Tuning a minibinder against ZapA

The target was cell division protein ZapA from Lactobacillales.

Target sequence: MSEGKRRYKATIDGETYTIIGQKPQEHMRVVAETVDDQLNQLKEMTKGLDKEKRAILLAINAVSDQLAMRKELNEIKEKYKQLEENQEN

Starting binder, 72 residues: SRSALLISIGDTGVRGFYLSAEDDELYVIVPRRGRFHMSRASDAEFREALEVARAKGDPDVYRRIEAILRAR

Predicted complex (target, then binder):
């Protein structure tokens, strides 16, 4: 096995996945557990919705949150840039 | 059994409108908040659901939403 590649066996919604990558195993574990936790939470709130649609709803919500967080980060970066410019003047 | 899912993304986040295969009832689902029966939806939520159902071209779900709204 090449240096720098890590392997983590995750269980998500009762299915096993092998995750391979450059990230620490702790990162891969947190990703998998977060997905599993959120999916189980949705499961309790979406009785009667099929599994594929539930997974899509989870994904849409996660991406929507990601985009909102990215927008906020960009606003903070812009404010910080302005503060640096004012400090130099 | 089959279920249907309509999705709306607004200023306050994601809303789903789904037909439960368990009881054949229509629900609103707001991730992180929970779900409630469509009959308890706000006027704004009914407008969103009807708009998405029409855009998707799902006349059965559209008619179900209209029937629930009319019965309120």
């Amino acid at each position: 096995m090449s240096e720098g590649k890590r392997r983590y066996k995750a269980t998500i919604d009762g299915e096993t996945y092998t995750i391979i990558g450059q990230k620490p195993q702790e990162h891969m574990r947190v990703v998998a557990e977060t997905v599993d936790d959120q999916l189980n939470q949705l499961k309790e709130m979406t009785k009667g919705l099929d599994k594929e649609k539930r997974a899509i709803l989870l994904a849409i919500n996660a991406v929507s949150d990601q985009l909102a967080m990215r927008k906020e980060l960009n606003e903070i970066k812009e404010k910080y840039k302005q503060l640096e410019e004012n400090q130099e003047n | 059994s089959r279920s249907a899912l309509l999705i709306s993304i607004g200023d306050t986040g994601v809303r789903g409108f789904y037909l439960s295969a368990e009881d054949d009832e229509l629900y609103v689902i707001v991730p992180r908040r929970g779900r409630f029966h469509m009959s308890r939806a706000s006027d704004a939520e009914f407008r969103e659901a009807l708009e998405v159902a029409r855009a998707k071209g799902d006349p059965d779900v559209y008619r179900r939403i209209e029937a629930i709204l009319r019965a309120r």

Every structure and binding effect here is a computational prediction, with no experimental measurement behind it.

The first round put proline in place of the binder's Ser3, a loop residue with no assignable contacts because the starting design had no reliable placement on ZapA. The swap was predicted to improve binding, and the variant became the incumbent, the best design so far. Pro3 only grazed the target's Gly48, so the benefit may have come from proline stiffening the backbone just ahead of the first strand.

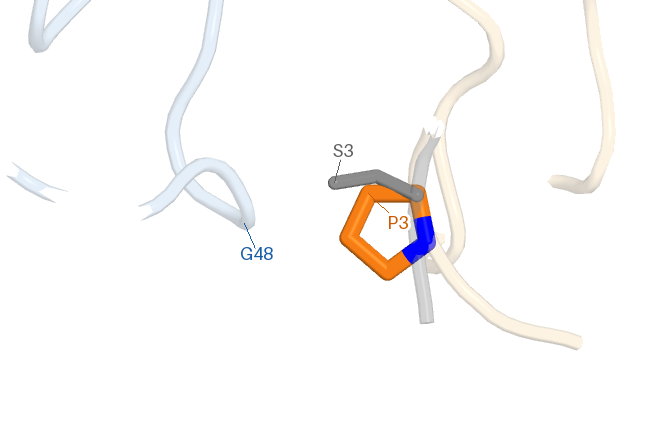
Proline in place of binder Ser3 near target Gly48, with the old binder overlaid on the new pose; close-ups show old side chains gray, new ones orange and target residues blue. Throughout, dashed lines are the polar contacts of just the one model drawn; the description keeps to bonds found in a majority of the models.

Round two put tyrosine in place of the binder's Ile7, glutamate in place of Ile29 and methionine in place of Gly34. On the target, strand residue Ile7 had packed against Leu57 and Ile60, strand residue Ile29 against Met45 and Thr46, and loop residue Gly34 had brushed Met45. For predicted binding, the combination was highly detrimental. The variant had no dependable pose. A bulkier ring and a charge on largely hydrophobic surfaces were both plausible culprits, but their effects could not be separated.

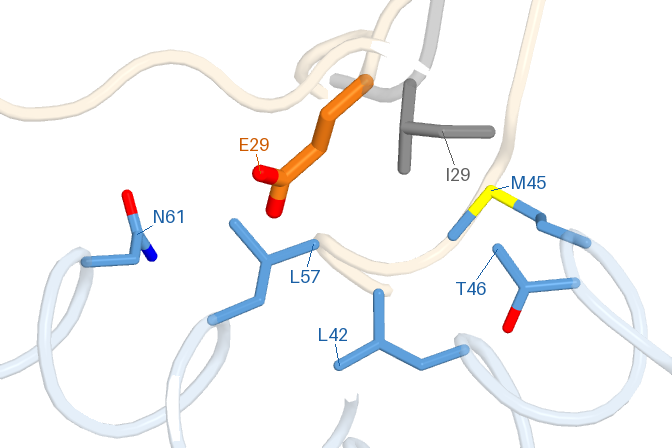
Glutamate in place of binder Ile29, overlaid on the earlier pose near target Leu42, Met45, Thr46 and Leu57.

Next came asparagine in place of the binder's Ile9, which sat on the first strand against the target's Ile60. Given this swap, the variant was expected to fall short of the incumbent. Its placement became uncertain, probably because a polar amide is a poor partner for an isoleucine.

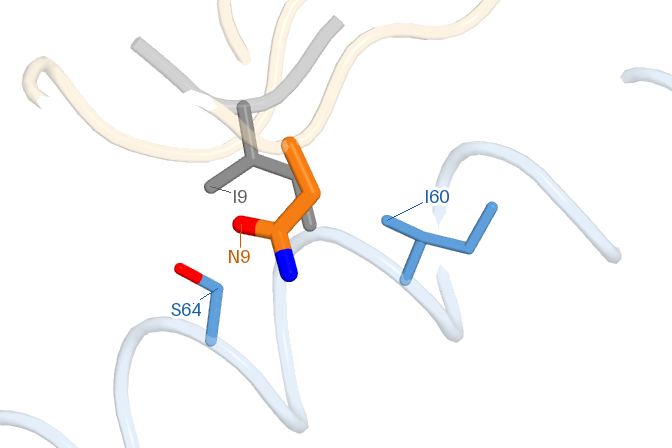
Asparagine in place of binder Ile9, overlaid on the earlier pose near target Ile60 and Ser64.

Round four put arginine in place of the binder's Tyr18, on the second strand. The tyrosine had rested against the target's Thr46 and Leu49 and hydrogen bonded to the backbone of Gly48. According to the model, the swap sharply decreased binding. No reliable pose remained. Arginine can donate hydrogen bonds, but a flexible, charged chain presumably could not stand in for the ring.

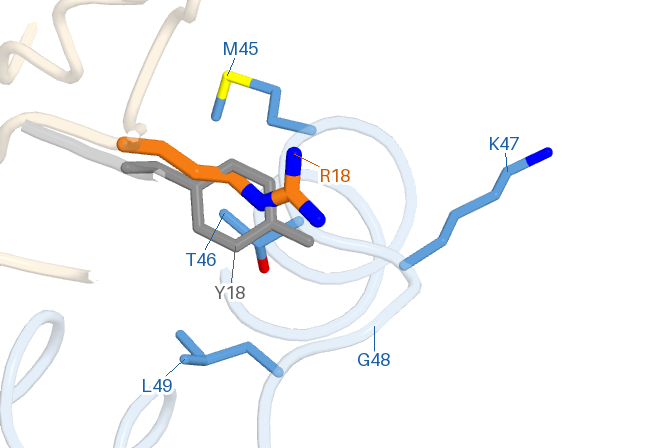
Arginine in place of binder Tyr18, overlaid on the earlier pose beside target residues Met45 to Leu49.

Round five tried leucine in place of that same Tyr18, with aspartate in place of the binder's Gly34, which lay lightly against the target's Met45. This pair was predicted to worsen binding greatly. Again the binder could not be placed with confidence. Leucine is hydrophobic but lacks tyrosine's reach and hydroxyl, which may have mattered, though the aspartate could also have contributed.

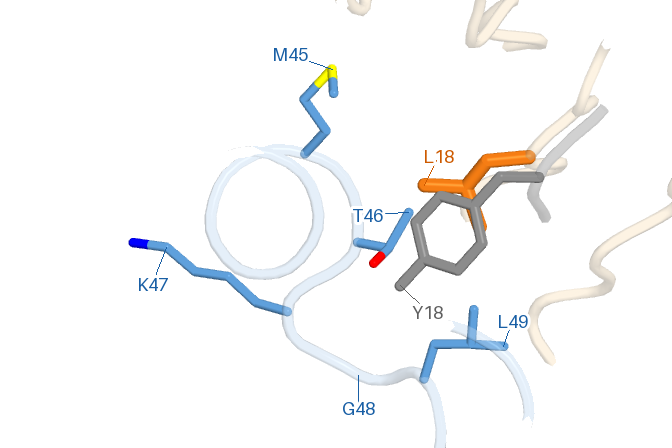
Leucine in place of binder Tyr18, overlaid on the earlier pose near target Thr46, Gly48 and Leu49.

Round six put threonine in place of the binder's Ile9, the partner of the target's Ile60. In the prediction, this was strongly detrimental to binding, and the pose became unreliable. Threonine keeps the branched shape that suits a strand, so this result and the asparagine one suggested a need for hydrophobic bulk.

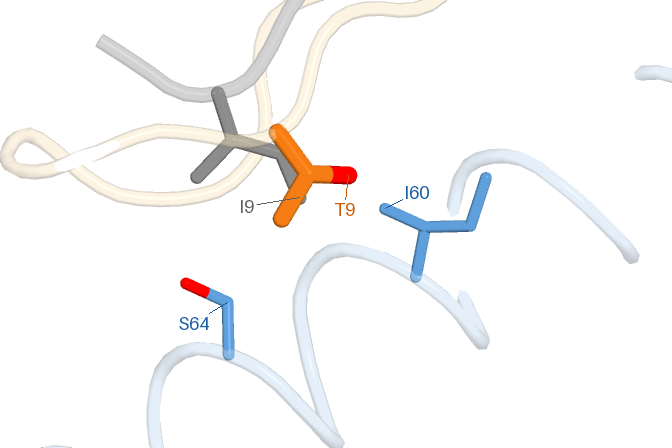
Threonine in place of binder Ile9, overlaid on the earlier pose near target Ile60 and Ser64.

Round seven put lysine in place of the binder's Met38, a fourth-strand residue with no consistent target contact. The variant was expected to surpass the incumbent, and took over from it. Lys38 packed against the target's Met45 and hydrogen bonded to its backbone, likely helped by having both a hydrocarbon stem and a polar tip. Elsewhere, binder Leu5, Arg35 and Phe36 picked up target Lys53, Gln41 and Gln38, respectively, while binder Tyr18, Ile29 and Pro31 let go of target Leu49, Thr46 and Leu57. The whole interface seemed to have resettled.

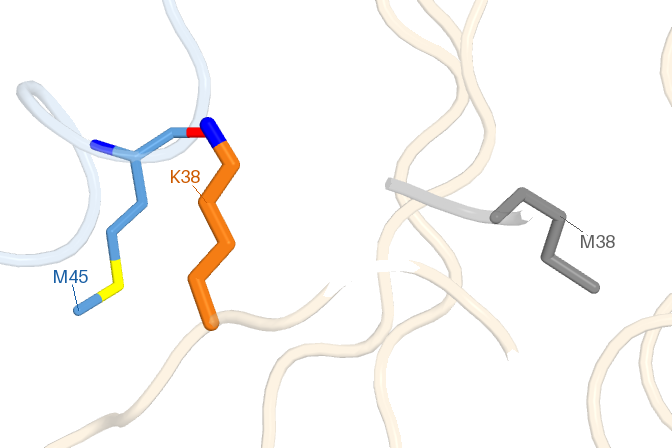
Lysine in place of binder Met38 beside target Met45, with the old binder overlaid on the new pose.

Round eight combined leucine in place of the binder's Pro31, on the third strand against the target's Asn61, with threonine in place of binder Ser42, a loop residue outside the interface. The model indicated increased binding, and both swaps were kept. Leu31 still packed against Asn61, Thr42 made no steady contact, and the binder's Phe36 now reached the target's Leu58. Removing a proline may have relaxed the strand, but neither swap was tested alone.

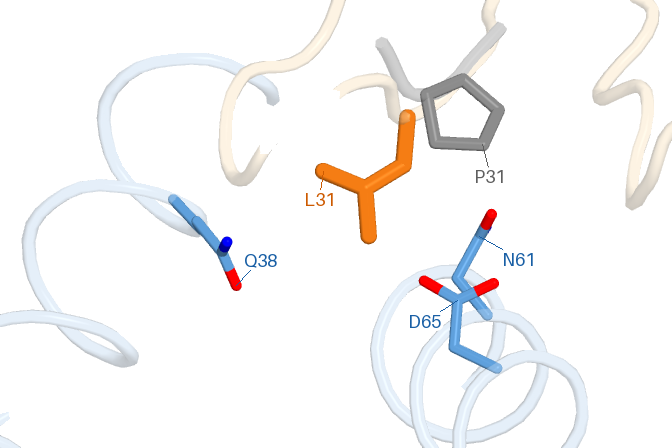
Leucine in place of binder Pro31, with target Gln38, Asn61 and Asp65.

Round nine put glutamate in place of the binder's Asp23, leucine in place of Lys38 and alanine in place of Lys56. Only Lys38 had engaged the target, through packing and a hydrogen bond at Met45. The set was predicted to worsen binding. Leu38 kept the packing but not the bond, and binder Glu22 and Ile29 lost hold of target Lys47 and Met45, respectively. The missing polar tip was the likeliest cause, since methionine had lacked one too.

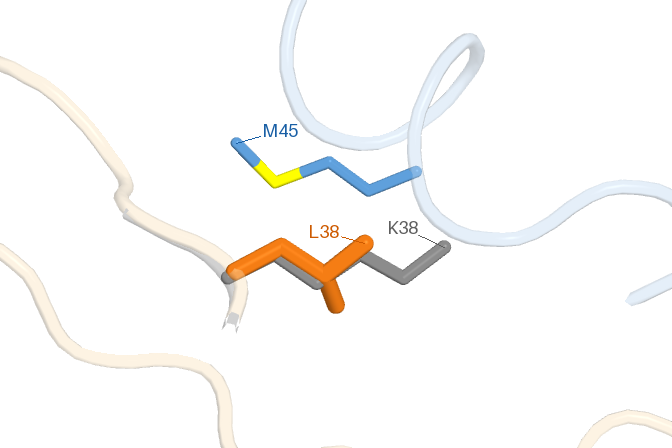
Leucine in place of binder Lys38, beside target Met45.

Round ten put histidine in place of the binder's Gly10, in a loop, and valine in place of its Ile65, in the second helix. Neither had a steady target contact. For computed binding the pair was roughly neutral, and the incumbent stayed. The new residues did not engage ZapA either, which probably explained the indifference.

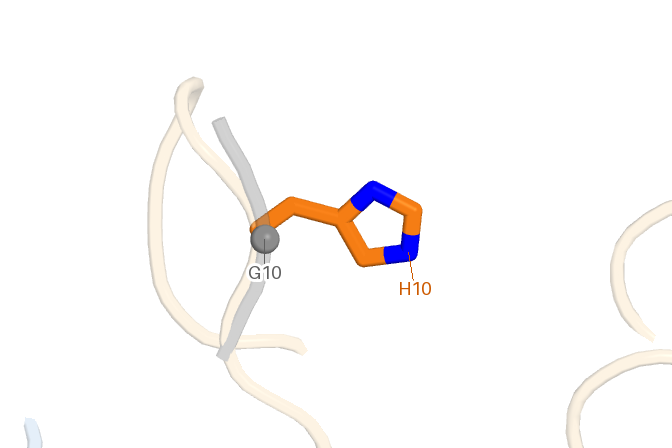
Histidine in place of binder Gly10, with no target residue close enough to draw.

Round eleven put arginine in place of the binder's Leu31, glutamate in place of Gly34 and arginine in place of Glu66. Leu31 had packed against the target's Asn61, the Gly34 backbone had by now formed a hydrogen bond with target Gln38, and helix residue Glu66 had no steady contact. This variant was expected to outperform the incumbent, and replaced it. Arg31 retained the packing and added hydrogen bonds to target Gln38 and the Asn61 backbone, plus a salt bridge to target Asp65. Glu34 kept the backbone bond, and Arg66 stayed clear of ZapA. Binder Phe36 gained target Gln41, while binder Arg35 lost a salt bridge to target Asp37. Arginine's fit to this polar, acidic patch was the most plausible driver, although it was never isolated.

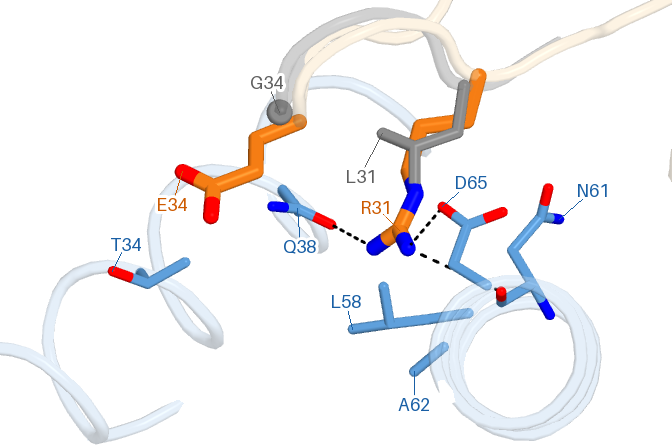
Arginine in place of binder Leu31 and glutamate in place of Gly34, with target Gln38, Asn61 and Asp65.

Round twelve put glutamine in place of the binder's Pro3, which rested on the target's Gly48, and glutamate in place of Tyr18, which now packed against target Thr46 and bonded to the Lys47 backbone. The model showed a large decrease in binding. Both newcomers kept the packing, but the hydrogen bond vanished. A charged glutamate cannot donate one to a backbone carbonyl, and losing proline's rigidity may have added to the cost.

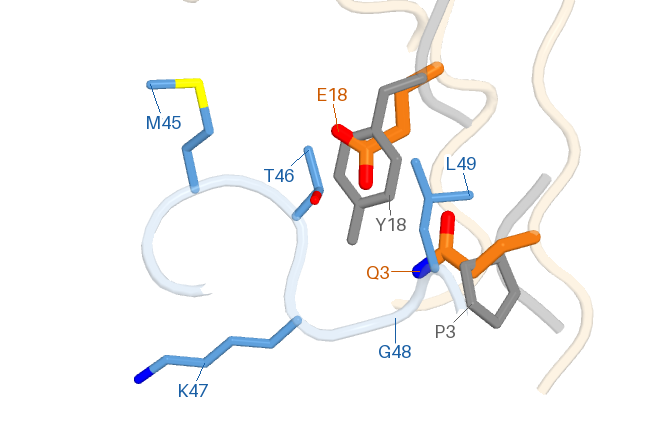
Glutamate in place of binder Tyr18 and glutamine in place of Pro3, with target Thr46, Lys47 and Gly48.

Round thirteen tried tryptophan in place of the binder's Ala4, a first-strand residue that just skimmed the target's Leu49. This was predicted to leave binding about the same, and was not kept. Trp4 also only skimmed Leu49, and binder Phe36 lost target Gln41. The extra bulk apparently found nothing to fill.

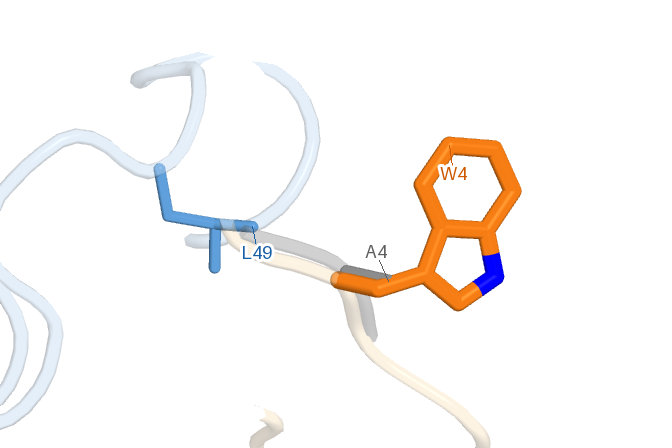
Tryptophan in place of binder Ala4, near target Leu49.

Round fourteen put arginine in place of that Ala4, serine in place of the binder's Glu22 and phenylalanine in place of Ile29. Loop residue Glu22 had leaned on the target's Lys47, and Ile29 on Met45. For modelled binding, the trio was very detrimental. Arg4 still only grazed Leu49, Ser22 lost contact, and Phe29 spread across target Leu42, Met45 and Thr46. Binder Phe36 gained target Leu57 but lost Gln41 and Met45. The new ring may have crowded Phe36, though removing an acid beside Lys47 could also have hurt.

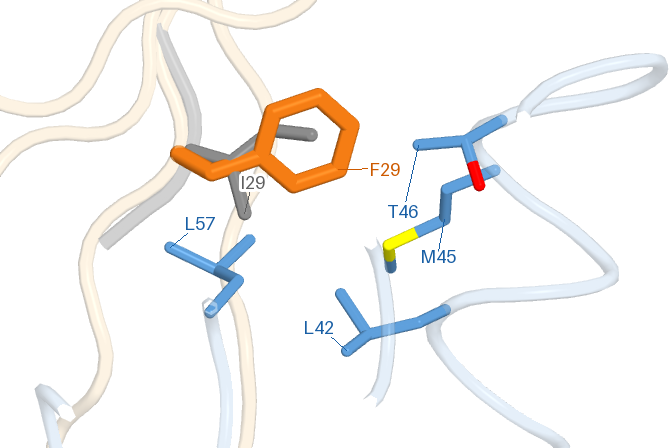
Phenylalanine in place of binder Ile29, with target Leu42, Met45, Thr46 and Leu57.

Round fifteen put serine in place of the binder's Val14 and tyrosine in place of Phe36. Val14, on the second strand, had packed against target Ile60 and Asn61. Phe36, on the fourth, had nestled among target Gln38, Gln41, Leu42, Met45, Leu58 and Asn61, with its backbone bonded to Gln41. The variant was expected to fall far short of the incumbent. Tyr36 kept those contacts, both new residues hydrogen bonded to Asn61, and binder Arg31 gained target Ala62, but Val14's packing was gone. Presumably the new bonds did not repay that loss and the cost of burying hydroxyls.

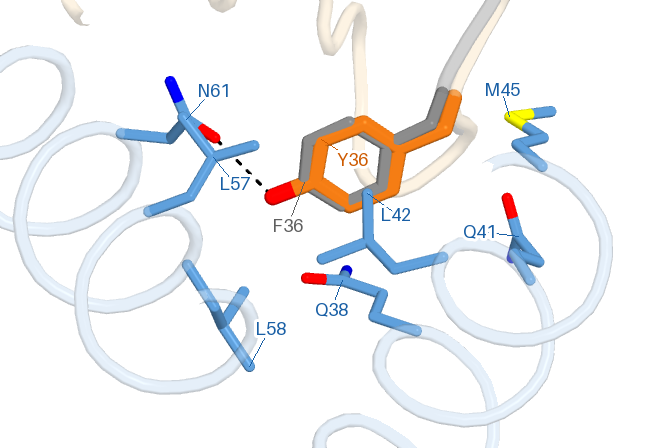
Tyrosine in place of binder Phe36, among target Gln38, Gln41, Leu42, Met45, Leu58 and Asn61.

Round sixteen put aspartate in place of the binder's Thr12, a loop residue off the interface, and proline in place of Arg31, which had engaged target Gln38, Asn61 and Asp65. According to the model, binding dropped steeply. Asp12 made no steady contact, and Pro31 retained only the Asn61 packing. Binder Phe36 lost target Gln41 and Leu58, while binder Arg35 gained Gln41. Losing arginine's polar network was the probable cause.

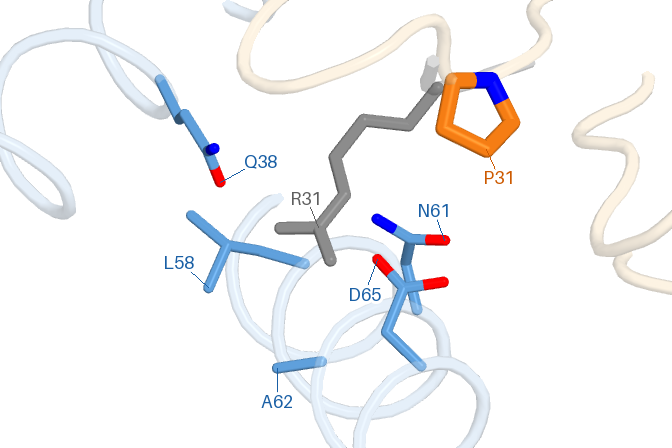
Proline in place of binder Arg31, with target Gln38, Asn61 and Asp65.

Round seventeen put aspartate in place of the binder's Glu34, lysine in place of Phe36 and asparagine in place of Lys38. These had supplied, in order, the backbone bond to target Gln38, the broad packing around target Leu42 and Leu58, and the grip on target Met45. The swaps were predicted to worsen binding severely. No trustworthy pose survived. A charge in Phe36's largely hydrophobic seat was the main suspect, though the shorter side chains on either side may have contributed.

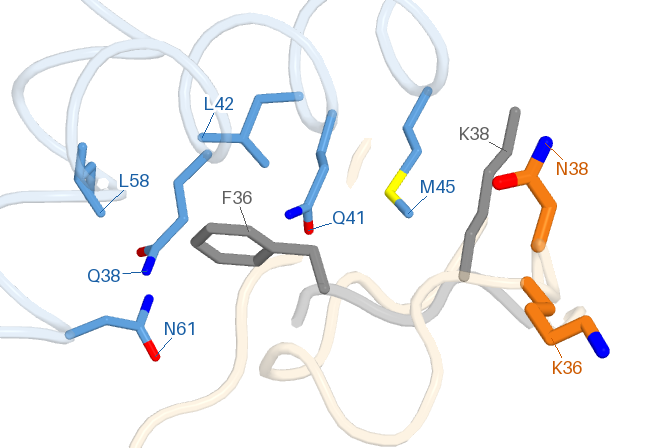
Lysine in place of binder Phe36 and asparagine in place of Lys38, overlaid on the earlier pose near target Leu42, Met45 and Leu58.

Round eighteen put alanine in place of the binder's His37, a fourth-strand residue in slight contact with the target's Met45. The predicted effect on binding was about neutral, so the incumbent stood. Ala37 brushed Met45 too. Neighbouring strand residues point in opposite directions, so this side chain probably faced away from the surface engaged by Phe36 and Lys38.

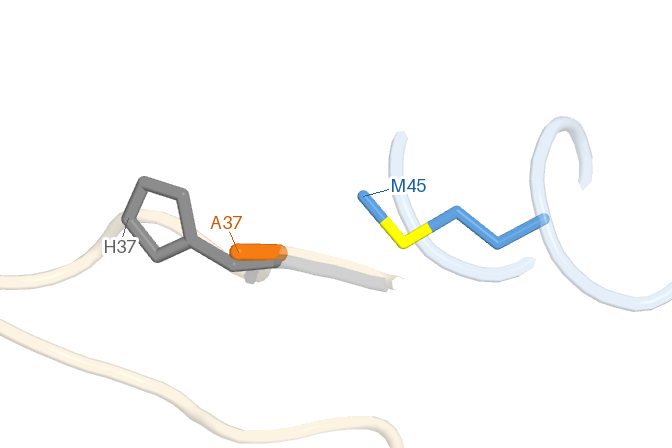
Alanine in place of binder His37, near target Met45.

The overall best was the round eleven design, carrying Pro3, Arg31, Glu34, Lys38, Thr42 and Arg66. It had a confidently modelled interface and was predicted to bind far better than the start.

Final binder: SRPALLISIGDTGVRGFYLSAEDDELYVIVRRRERFHKSRATDAEFREALEVARAKGDPDVYRRIRAILRAR

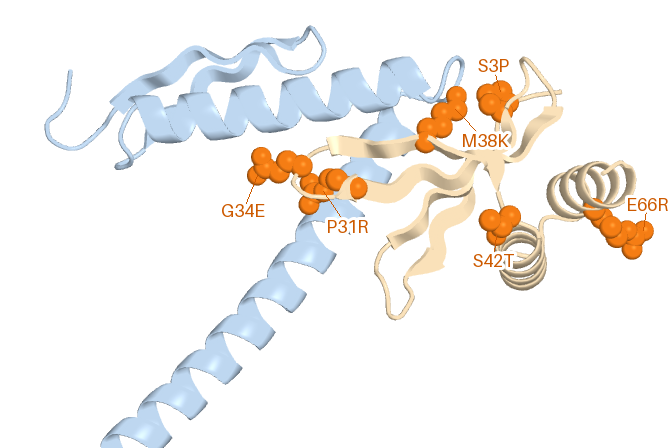
The final complex, with the target pale blue, the binder pale orange and side chains that differ from the start as orange spheres.

For ZapA, the predictions favored a sheet with hydrophobic side chains laid against the target's helices. Binder Leu5, Ile7, Ile9 and Val14 together covered target Leu49, Lys53, Leu57 and Ile60, while binder Ile29 met Met45 and Phe36 sat among Leu42, Met45 and Leu58. Around these, the favored residues both packed and hydrogen bonded: binder Tyr18 at target Thr46 and Lys47, binder Lys38 at target Met45, and binder Arg31 at target Gln38 and Asn61, with a salt bridge to Asp65. Proline suited binder position 3, beside target Gly48, and binder position 34 contributed through its backbone.

The predictions argued against polar residues at binder position 9 and against replacing Tyr18. Less directly, since those swaps came in groups, they disfavored polar groups at positions 14, 29 and 36, larger rings at 7 and 29, and giving up the long basic side chains at 31 and 38. Tryptophan at 4 and alanine at 37 made little difference, and extra contacts did not reliably improve predicted binding when they came at the expense of existing packing.